Target, a type II toxin-antitoxin system RelE/ParE family toxin from Caulobacter: MQRRPRGFFKSSARPDPSTVPPRFVTTAKAEADLRDIFRQVVSDNGLSAASSVLRRLEAALPNLAAFPHLGRATRRGARVHSVKPWIIVYRPISGGVEVLRVLDGRRDLDALIGKKT

Starting nanobody, numbered sequentially along the chain: EVQLQESGGGLVQAGGSLRLSCAASGSSFSDYYMGWYRQAPGKQREVVAVITDGGSAMYVDSVKGRFTISRDNAKNTVYLQMNSLKPEDTAVYYCNVLNRYPYYPDEWGKGTLVTVSS

A model of the two together, with the target as the first chain:
């Protein structure tokens, strides 16, 4: 009798850490990043390659939700997890993680996620 | 929540045509990239075609020139017109939402079976 999640974790009203399974949510910026990655990989290597990249990135998200500290800590509370050549930038939240960005790991992370306060 | 219902499959001779439909329920259909996927017996599910929210279509090489993906946002429906069908196209065909797809690949409908006889 399990209902389908609406847009990943968006069906939850509020987390209750004792009873809620691990979850992940994406920001609008992370969703745009994934769209841009998809389009770029389609252009460079074709649709099958782009689908494979998204499948690899997707496989990592439940693991991060289950083990929010799996990635390497950065300043200001964000964490990073590599799915080469991509970097998932996220933060732990109650009951899981929030995905902030998905970036090209060959780029300077400070320039992509901002240094200035 | 997005629920998806595939239809239009069947048995067809090689060289024939079929048109698959994917009815979506839920809000914001027009904001999503939509994709068609297929799974042949004993093989992994693979992407076949994707249509962006703006209507731009992308295809894997094996179906270019034979398959056409389209969408009707007023009806919340995606179509796959399949022409010049080959036995290698035999599979269960699924639709899904792409810009949610990286996060929820396990949420698949029942699909629609396409059998292409030689």
């Amino acid at each position: 009798m399990q209902r389908r999640p609406r847009g990943f974790f968006k069906s939850s009203a509020r987390p209750d850490p004792s009873t809620v399974p691990p979850r992940f949510v994406t920001t609008a910026k992370a969703e745009a990043d994934l769209r841009d990655i998809f389009r770029q990989v389609v252009s460079d290597n074709g649709l099958s390659a782009a689908s494979s990249v998204l499948r690899r990135l997707e496989a990592a998200l439940p693991n991060l939700a289950a083990f929010p500290h799996l990635g390497r800590a950065t300043r200001r509370g964000a964490r990073v997890h590599s799915v080469k050549p991509w970097i998932i930038v996220y933060r732990p939240i109650s009951g899981g993680v929030e995905v902030l960005r998905v970036l090209d790991g060959r780029r300077d992370l400070d320039a992509l996620i901002g240094k200035k306060t | 929540e997005v629920q998806l219902q595939e239809s239009g499959g069947g048995l067809v001779q090689a060289g024939g045509s079929l048109r698959l439909s994917c009815a979506a329920s839920g809000s914001s259909f027009s904001d999503y990239y939509m994709g068609w996927y297929r799974q042949a017996p004993g093989k992994q599910r693979e992407v076949v075609a994707v249509i962006t929210d703006g209507g731009s279509a992308m295809y894997v090489d094996s179906v270019k020139g034979r398959f056409t993906i389209s969408r009707d946002n007023a009806k919340n429906t995606v179509y796959l017109q399949m022409n010049s069908l080959k036995p290698e196209d035999t599979a269960v065909y699924y639709c899904n939402v792409l810009n949610r797809y990286p996060y929820y690949p396990d949420e698949w409908g029942k699909g629609t079976l396409v059998t292409v006889s030689s």

All structures and outcomes were computed, not measured, with each effect inferred by comparing predicted interfaces.

## Step 1: Tyr104→Gly

Tyr104, in the binder's CDR3 loop, lay against target Pro5 and Gly7 and hydrogen-bonded to the backbone of target Phe9. The Tyr104→Gly variant was expected to bind about as well as the starting design, which remained the current lead. Glycine made no stable contact and the binder shifted, suggesting that the tyrosine's interactions were dispensable.

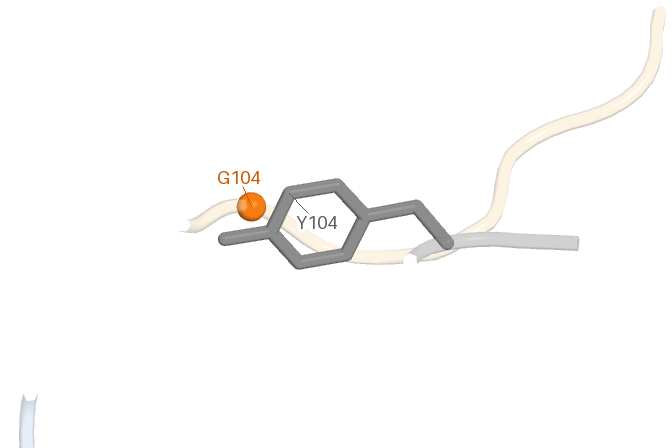
Tyr104→Gly, with no target residue near enough to draw; close-ups show old side chains in gray, new ones in orange and target residues in blue. Only one of the repeated predictions is pictured each time, with dashes for its possible hydrogen bonds; some don't hold up in repeat predictions, and the text doesn't count them.

## Step 2: Tyr104→Met

The same tyrosine, beside the target's N-terminal loop, was replaced with flexible methionine. With Tyr104→Met on the binder, predicted affinity roughly matched that of the current lead, which was retained. In a shifted pose, methionine rested against target Glu58, apparently an even trade of contacts.

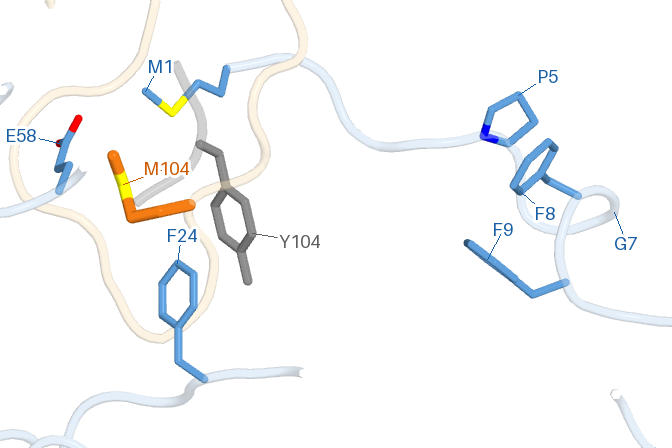
Tyr104→Met, with target residues including Pro5, Gly7, Phe9 and Glu58.

## Step 3: Thr52→Asn

Thr52 in CDR2 only grazed target Arg39. In the Thr52→Asn variant, the modelled interaction was greatly weakened, and the replacement was dropped. The binder could no longer be placed reliably. So slight a contact does not explain this, although the β-branched threonine may have supported the shape of CDR2.

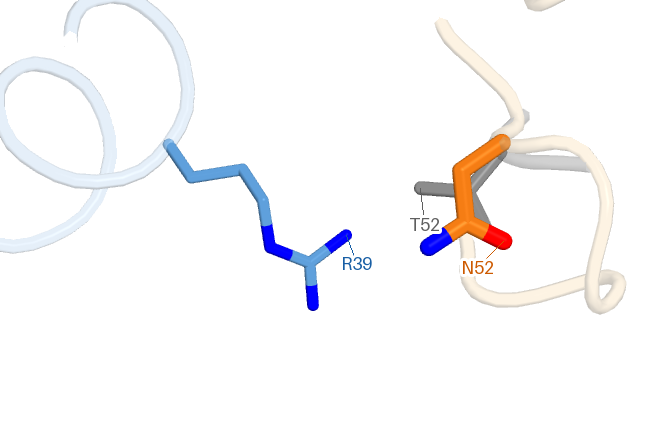
Thr52→Asn overlaid on the earlier pose, beside target Arg39.

## Step 4: Arg100→Asn

Arg100 in CDR3 rested against target Gly7. Arg100→Asn was predicted to make the binder far less sticky toward the target and was not kept. No reliable pose emerged. Arginine's reach or charge may have mattered, but its contact with the glycine hardly accounts for so large a loss.

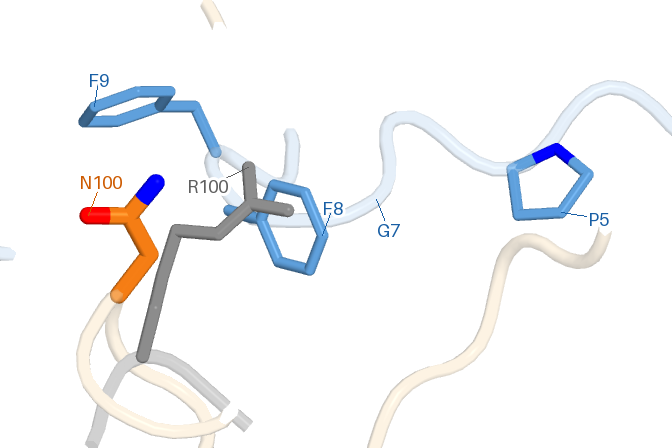
Arg100→Asn, with target Pro5, Gly7, Phe8 and Phe9.

## Step 5: Pro102→Phe

Pro102 in CDR3 had no consistent contact with the target. The Pro102→Phe variant was expected to bind more tightly and became the current lead. In an altered pose, Phe102 settled against target Leu34, Leu57, Glu58, Leu61 and Val99 and formed a backbone hydrogen bond with target Thr26. Binder Asn99 and Tyr103 also gained contacts with target Leu54 and Glu31, respectively. The aromatic ring probably filled a largely hydrophobic patch that proline could not reach.

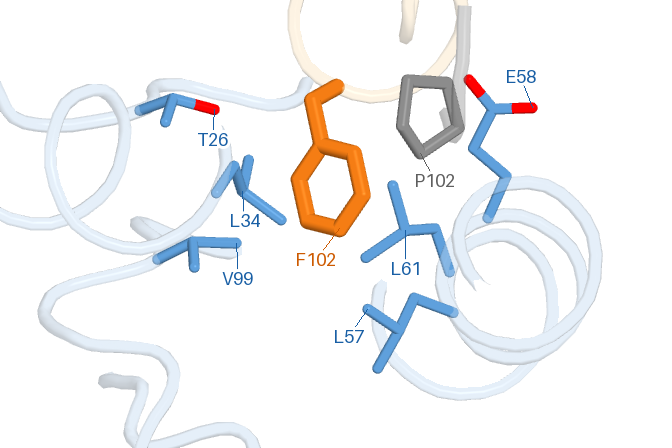
Pro102→Phe, with target Thr26, Leu34, Leu57, Glu58, Leu61 and Val99.

## Step 6: Tyr33→Asp

Tyr33 in CDR1 lay against target Arg35 and Phe38 and hydrogen-bonded to target Arg39. With Tyr33→Asp, computed affinity fell far below that of the current lead, so tyrosine stayed. Aspartate formed a salt bridge with target Arg35, but the binder moved. Its Tyr101 displaced its Asn99 on target Leu54, and its Asp31 and Arg100 lost backbone hydrogen bonds to target Arg35 and Glu58. A charge pair apparently could not substitute for a broad aromatic surface.

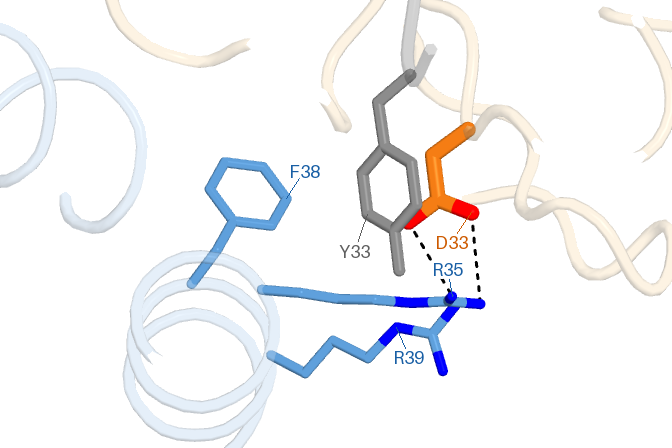
Tyr33→Asp, with target Arg35, Phe38 and Arg39.

## Step 7: Tyr33→Trp

The same tyrosine, facing target Arg35, Phe38 and Arg39, was next replaced with tryptophan. In the Tyr33→Trp variant, the predicted interaction was strengthened, making Tyr33→Trp/Pro102→Phe the current lead. Tryptophan packed against these same helical residues, though the hydrogen bond to target Arg39 disappeared and the shifted pose lost the one between binder Arg100 and target Glu58. The larger ring likely compensated by covering more of the phenylalanine and the long arginine side chains.

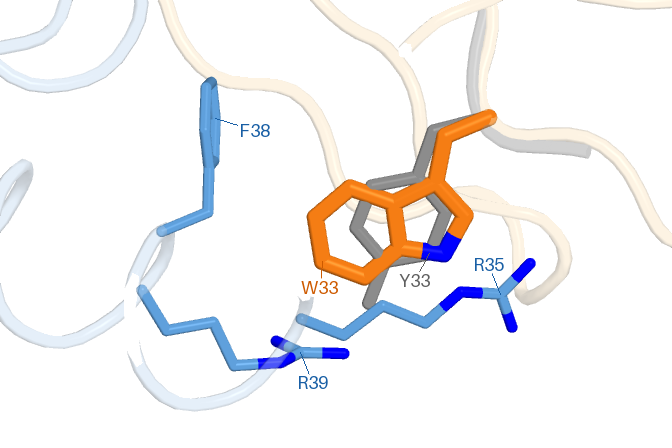
Tyr33→Trp, with target Arg35, Phe38 and Arg39.

## Step 8: Asp106→Thr

Asp106 in CDR3 made no lasting target contact. Asp106→Thr rendered the modelled binder much less sticky and was discarded. Threonine made no stable contact either, but the interface rearranged. Binder Asp31, Trp33 and Val50 lost their respective contacts with target Arg35, Arg39 and Phe38, while binder Val47, Tyr101 and Tyr103 picked up target Ser48, Glu31 and Arg35. The effect was probably indirect, perhaps through the conformation of CDR3.

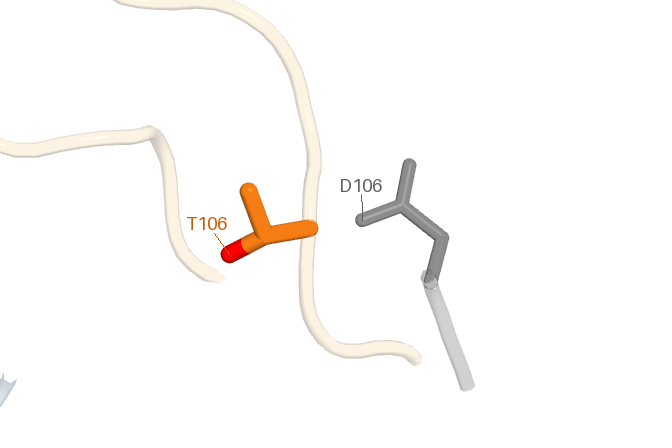
Asp106→Thr, with no target residue close enough to show.

## Step 9: Met58→Phe

Met58 in CDR2 sat against target Phe38, Val42 and Leu47. The Met58→Phe variant was expected to bind less tightly than the current lead and was set aside. Phenylalanine touched the same residues in a shifted pose, so contacts alone do not explain the decline. Flexible methionine may have fitted this hydrophobic surface better than a rigid ring.

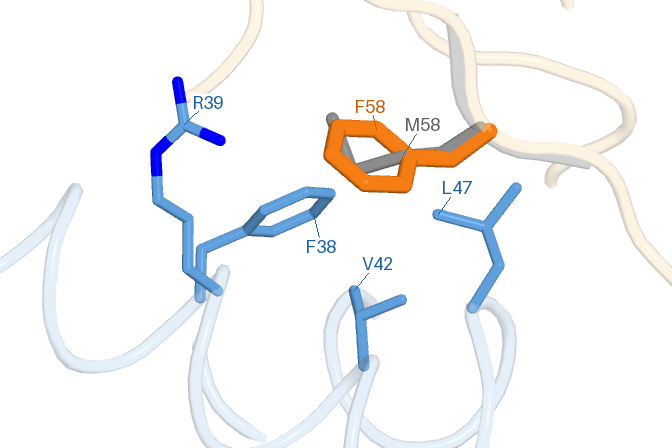
Met58→Phe, with target Phe38, Arg39, Val42 and Leu47.

## Step 10: Phe102→Pro

Binder Phe102, now against target Leu34, Glu58 and Leu61, was returned to proline. With Phe102→Pro, predicted affinity decreased, and the current lead kept phenylalanine. Proline made no stable contact, although binder Tyr103 reached target Glu58 as the pose changed. The ring at position 102 thus appeared to contribute with either tyrosine or tryptophan at position 33.

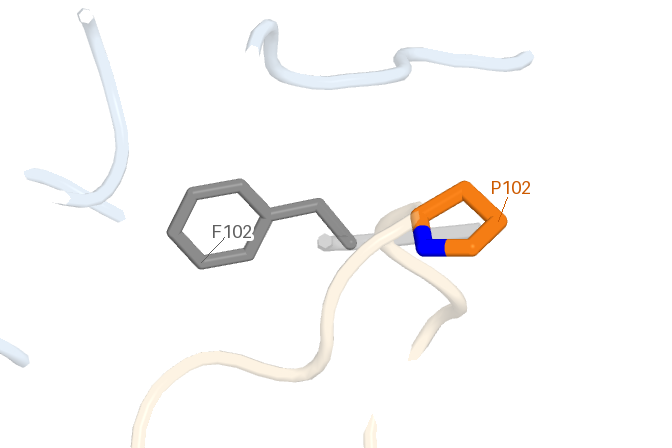
Phe102→Pro, with no target residue within drawing range.

## Step 11: Tyr104→Gly

In the current lead, binder Tyr104 lay against target Pro21. In the Tyr104→Gly variant, the computed interaction was essentially preserved, and the lead was unchanged. The pose shifted and glycine had no steady partner, again suggesting that this side chain added little.

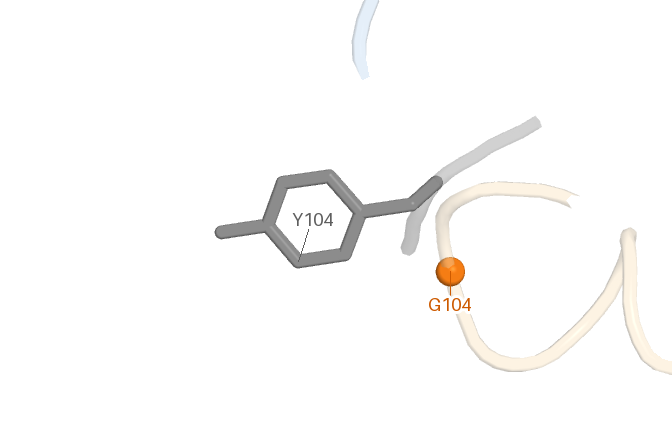
Tyr104→Gly, with no target residue near enough to appear.

## Step 12: Tyr104→Leu

Leucine was then tried in place of the tyrosine touching target Pro21. Tyr104→Leu left the binder about as sticky as before in the prediction and was not adopted. Leucine found no consistent contact in the shifted pose. The similar results for glycine, methionine and leucine implied a tolerant position.

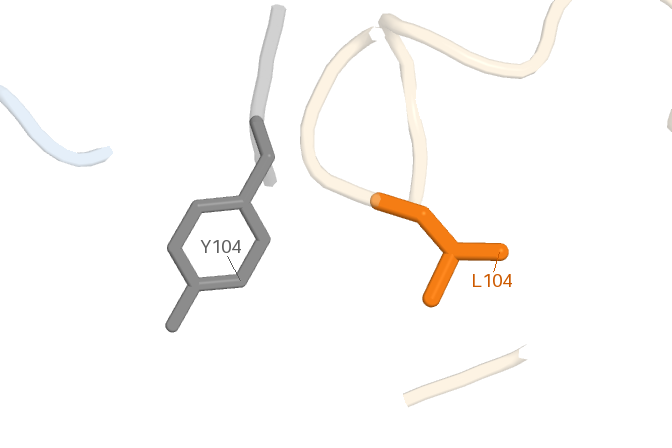
Tyr104→Leu, with no target residue close enough to draw.

## Step 13: Asp106→Tyr

Binder Asp106, which had no steady target partner, was replaced with an aromatic residue. The Asp106→Tyr variant was expected to bind less tightly than the current lead and was dropped. Tyrosine also failed to engage the target, though the pose moved and binder Phe102 gained a contact with target Thr26. These contacts leave the loss unexplained.

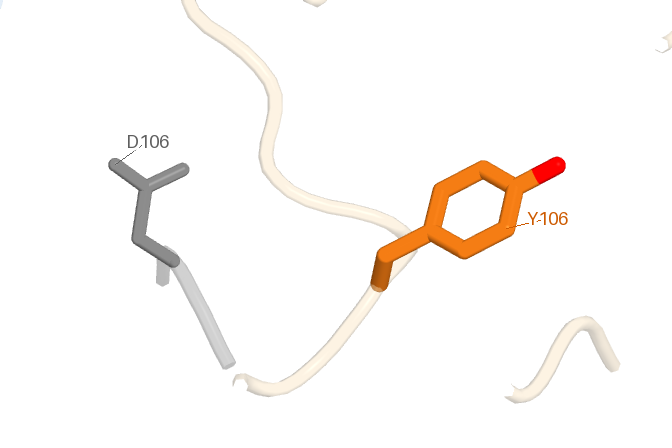
Asp106→Tyr, with no target residue in drawing range.

## Step 14: Asp106→Glu

The same noncontacting aspartate was lengthened by a methylene group, keeping its charge. With Asp106→Glu, modelled affinity fell sharply, and the current lead stood. Glutamate only brushed target Gly7 and Phe8. The interface rearranged much as with threonine, gaining the same contacts, while binder Asp31, Trp33 and Val47 lost theirs with target Arg35, Arg39 and Ser51. Since all three replacements fared worse, aspartate's particular geometry, beyond its charge, may have helped to position CDR3.

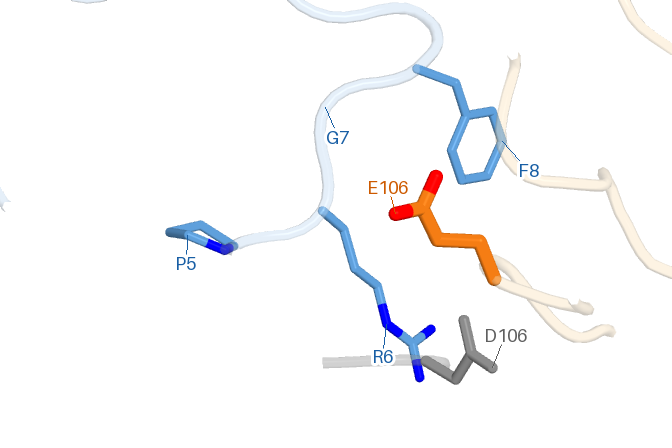
Asp106→Glu, with target Pro5, Arg6, Gly7 and Phe8.

## Step 15: Val50→Lys

Val50 in CDR2 nestled against target Phe38 and Leu47. In the Val50→Lys variant, the predicted interaction was severely weakened, so valine was retained. No dependable placement of the binder was found. A long, charged side chain was probably costly to bury against these nonpolar residues.

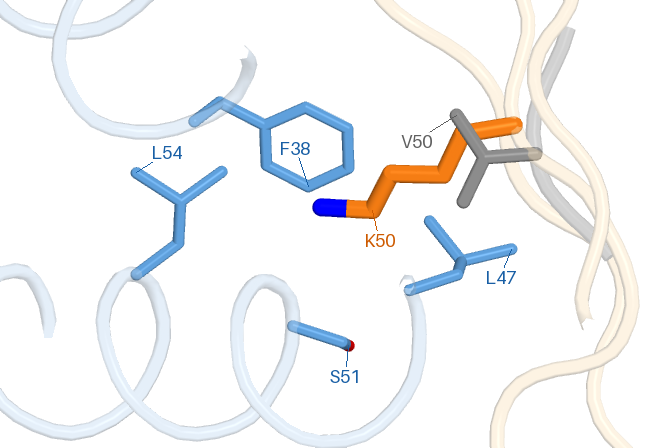
Val50→Lys, with target Phe38, Leu47, Ser51 and Leu54.

## Step 16: Ser27→Asn

Ser27 in CDR1 had no persistent target contact. Ser27→Asn made the binder neither appreciably more nor less sticky in the model and was not carried forward. Although the pose shifted, asparagine likewise remained unengaged, consistent with a position outside the main interface.

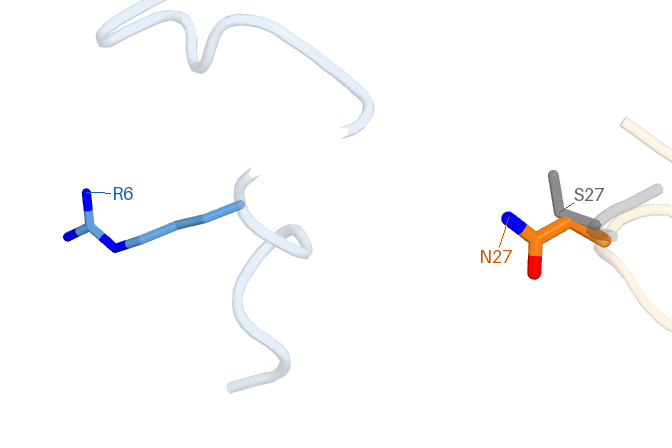
Ser27→Asn, with target Arg6.

## Step 17: Tyr32→His

Tyr32 in CDR1 made only glancing contact with target Arg35. The Tyr32→His variant was expected to bind about as well as the current lead, which stayed in place. Histidine touched the same arginine just as lightly in a shifted pose, suggesting that either ring was acceptable here.

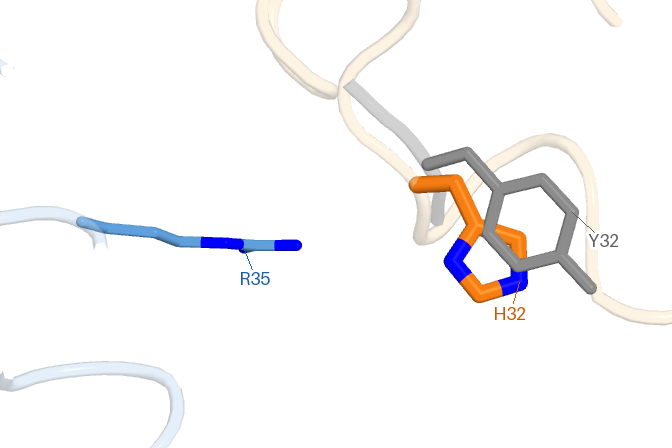
Tyr32→His, with target Arg35.

## Final design and target preferences

The best design was Tyr33→Trp/Pro102→Phe: EVQLQESGGGLVQAGGSLRLSCAASGSSFSDYWMGWYRQAPGKQREVVAVITDGGSAMYVDSVKGRFTISRDNAKNTVYLQMNSLKPEDTAVYYCNVLNRYFYYPDEWGKGTLVTVSS

Its interface was modelled with confidence, and its predicted binding was far better than that of the starting nanobody.

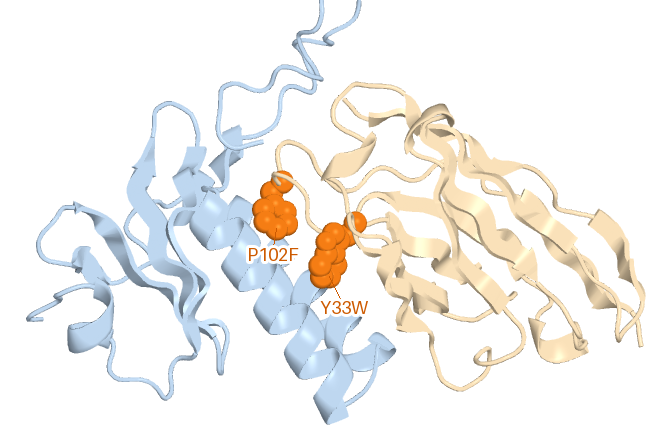
The final complex, with the target in pale blue, the binder in pale orange and the Tyr33→Trp/Pro102→Phe side chains as orange spheres.

The predictions favored large aromatic side chains at two binder positions: tryptophan at 33, against target Arg35, Phe38 and Arg39, and phenylalanine at 102, against target Leu34, Glu58 and Leu61. Nonpolar binder residues Val47, Val50, Met58, Val60 and Leu98 together covered the target surface around Phe38, Val42, Leu47 and Leu54, though only positions 50 and 58 were tested. Target Arg35 also formed a salt bridge with binder Asp53 and a backbone hydrogen bond with binder Asp31, while binder Tyr103 lay against target Met1 and Phe24.

Binder positions 27, 32 and 104 tolerated the replacements tried, without predicted gain. The predictions argued against aspartate at 33, lysine at 50 and phenylalanine at 58. They also favored keeping binder Thr52, Arg100 and Asp106, where little or no direct contact with the target did not mean that a residue could be freely replaced.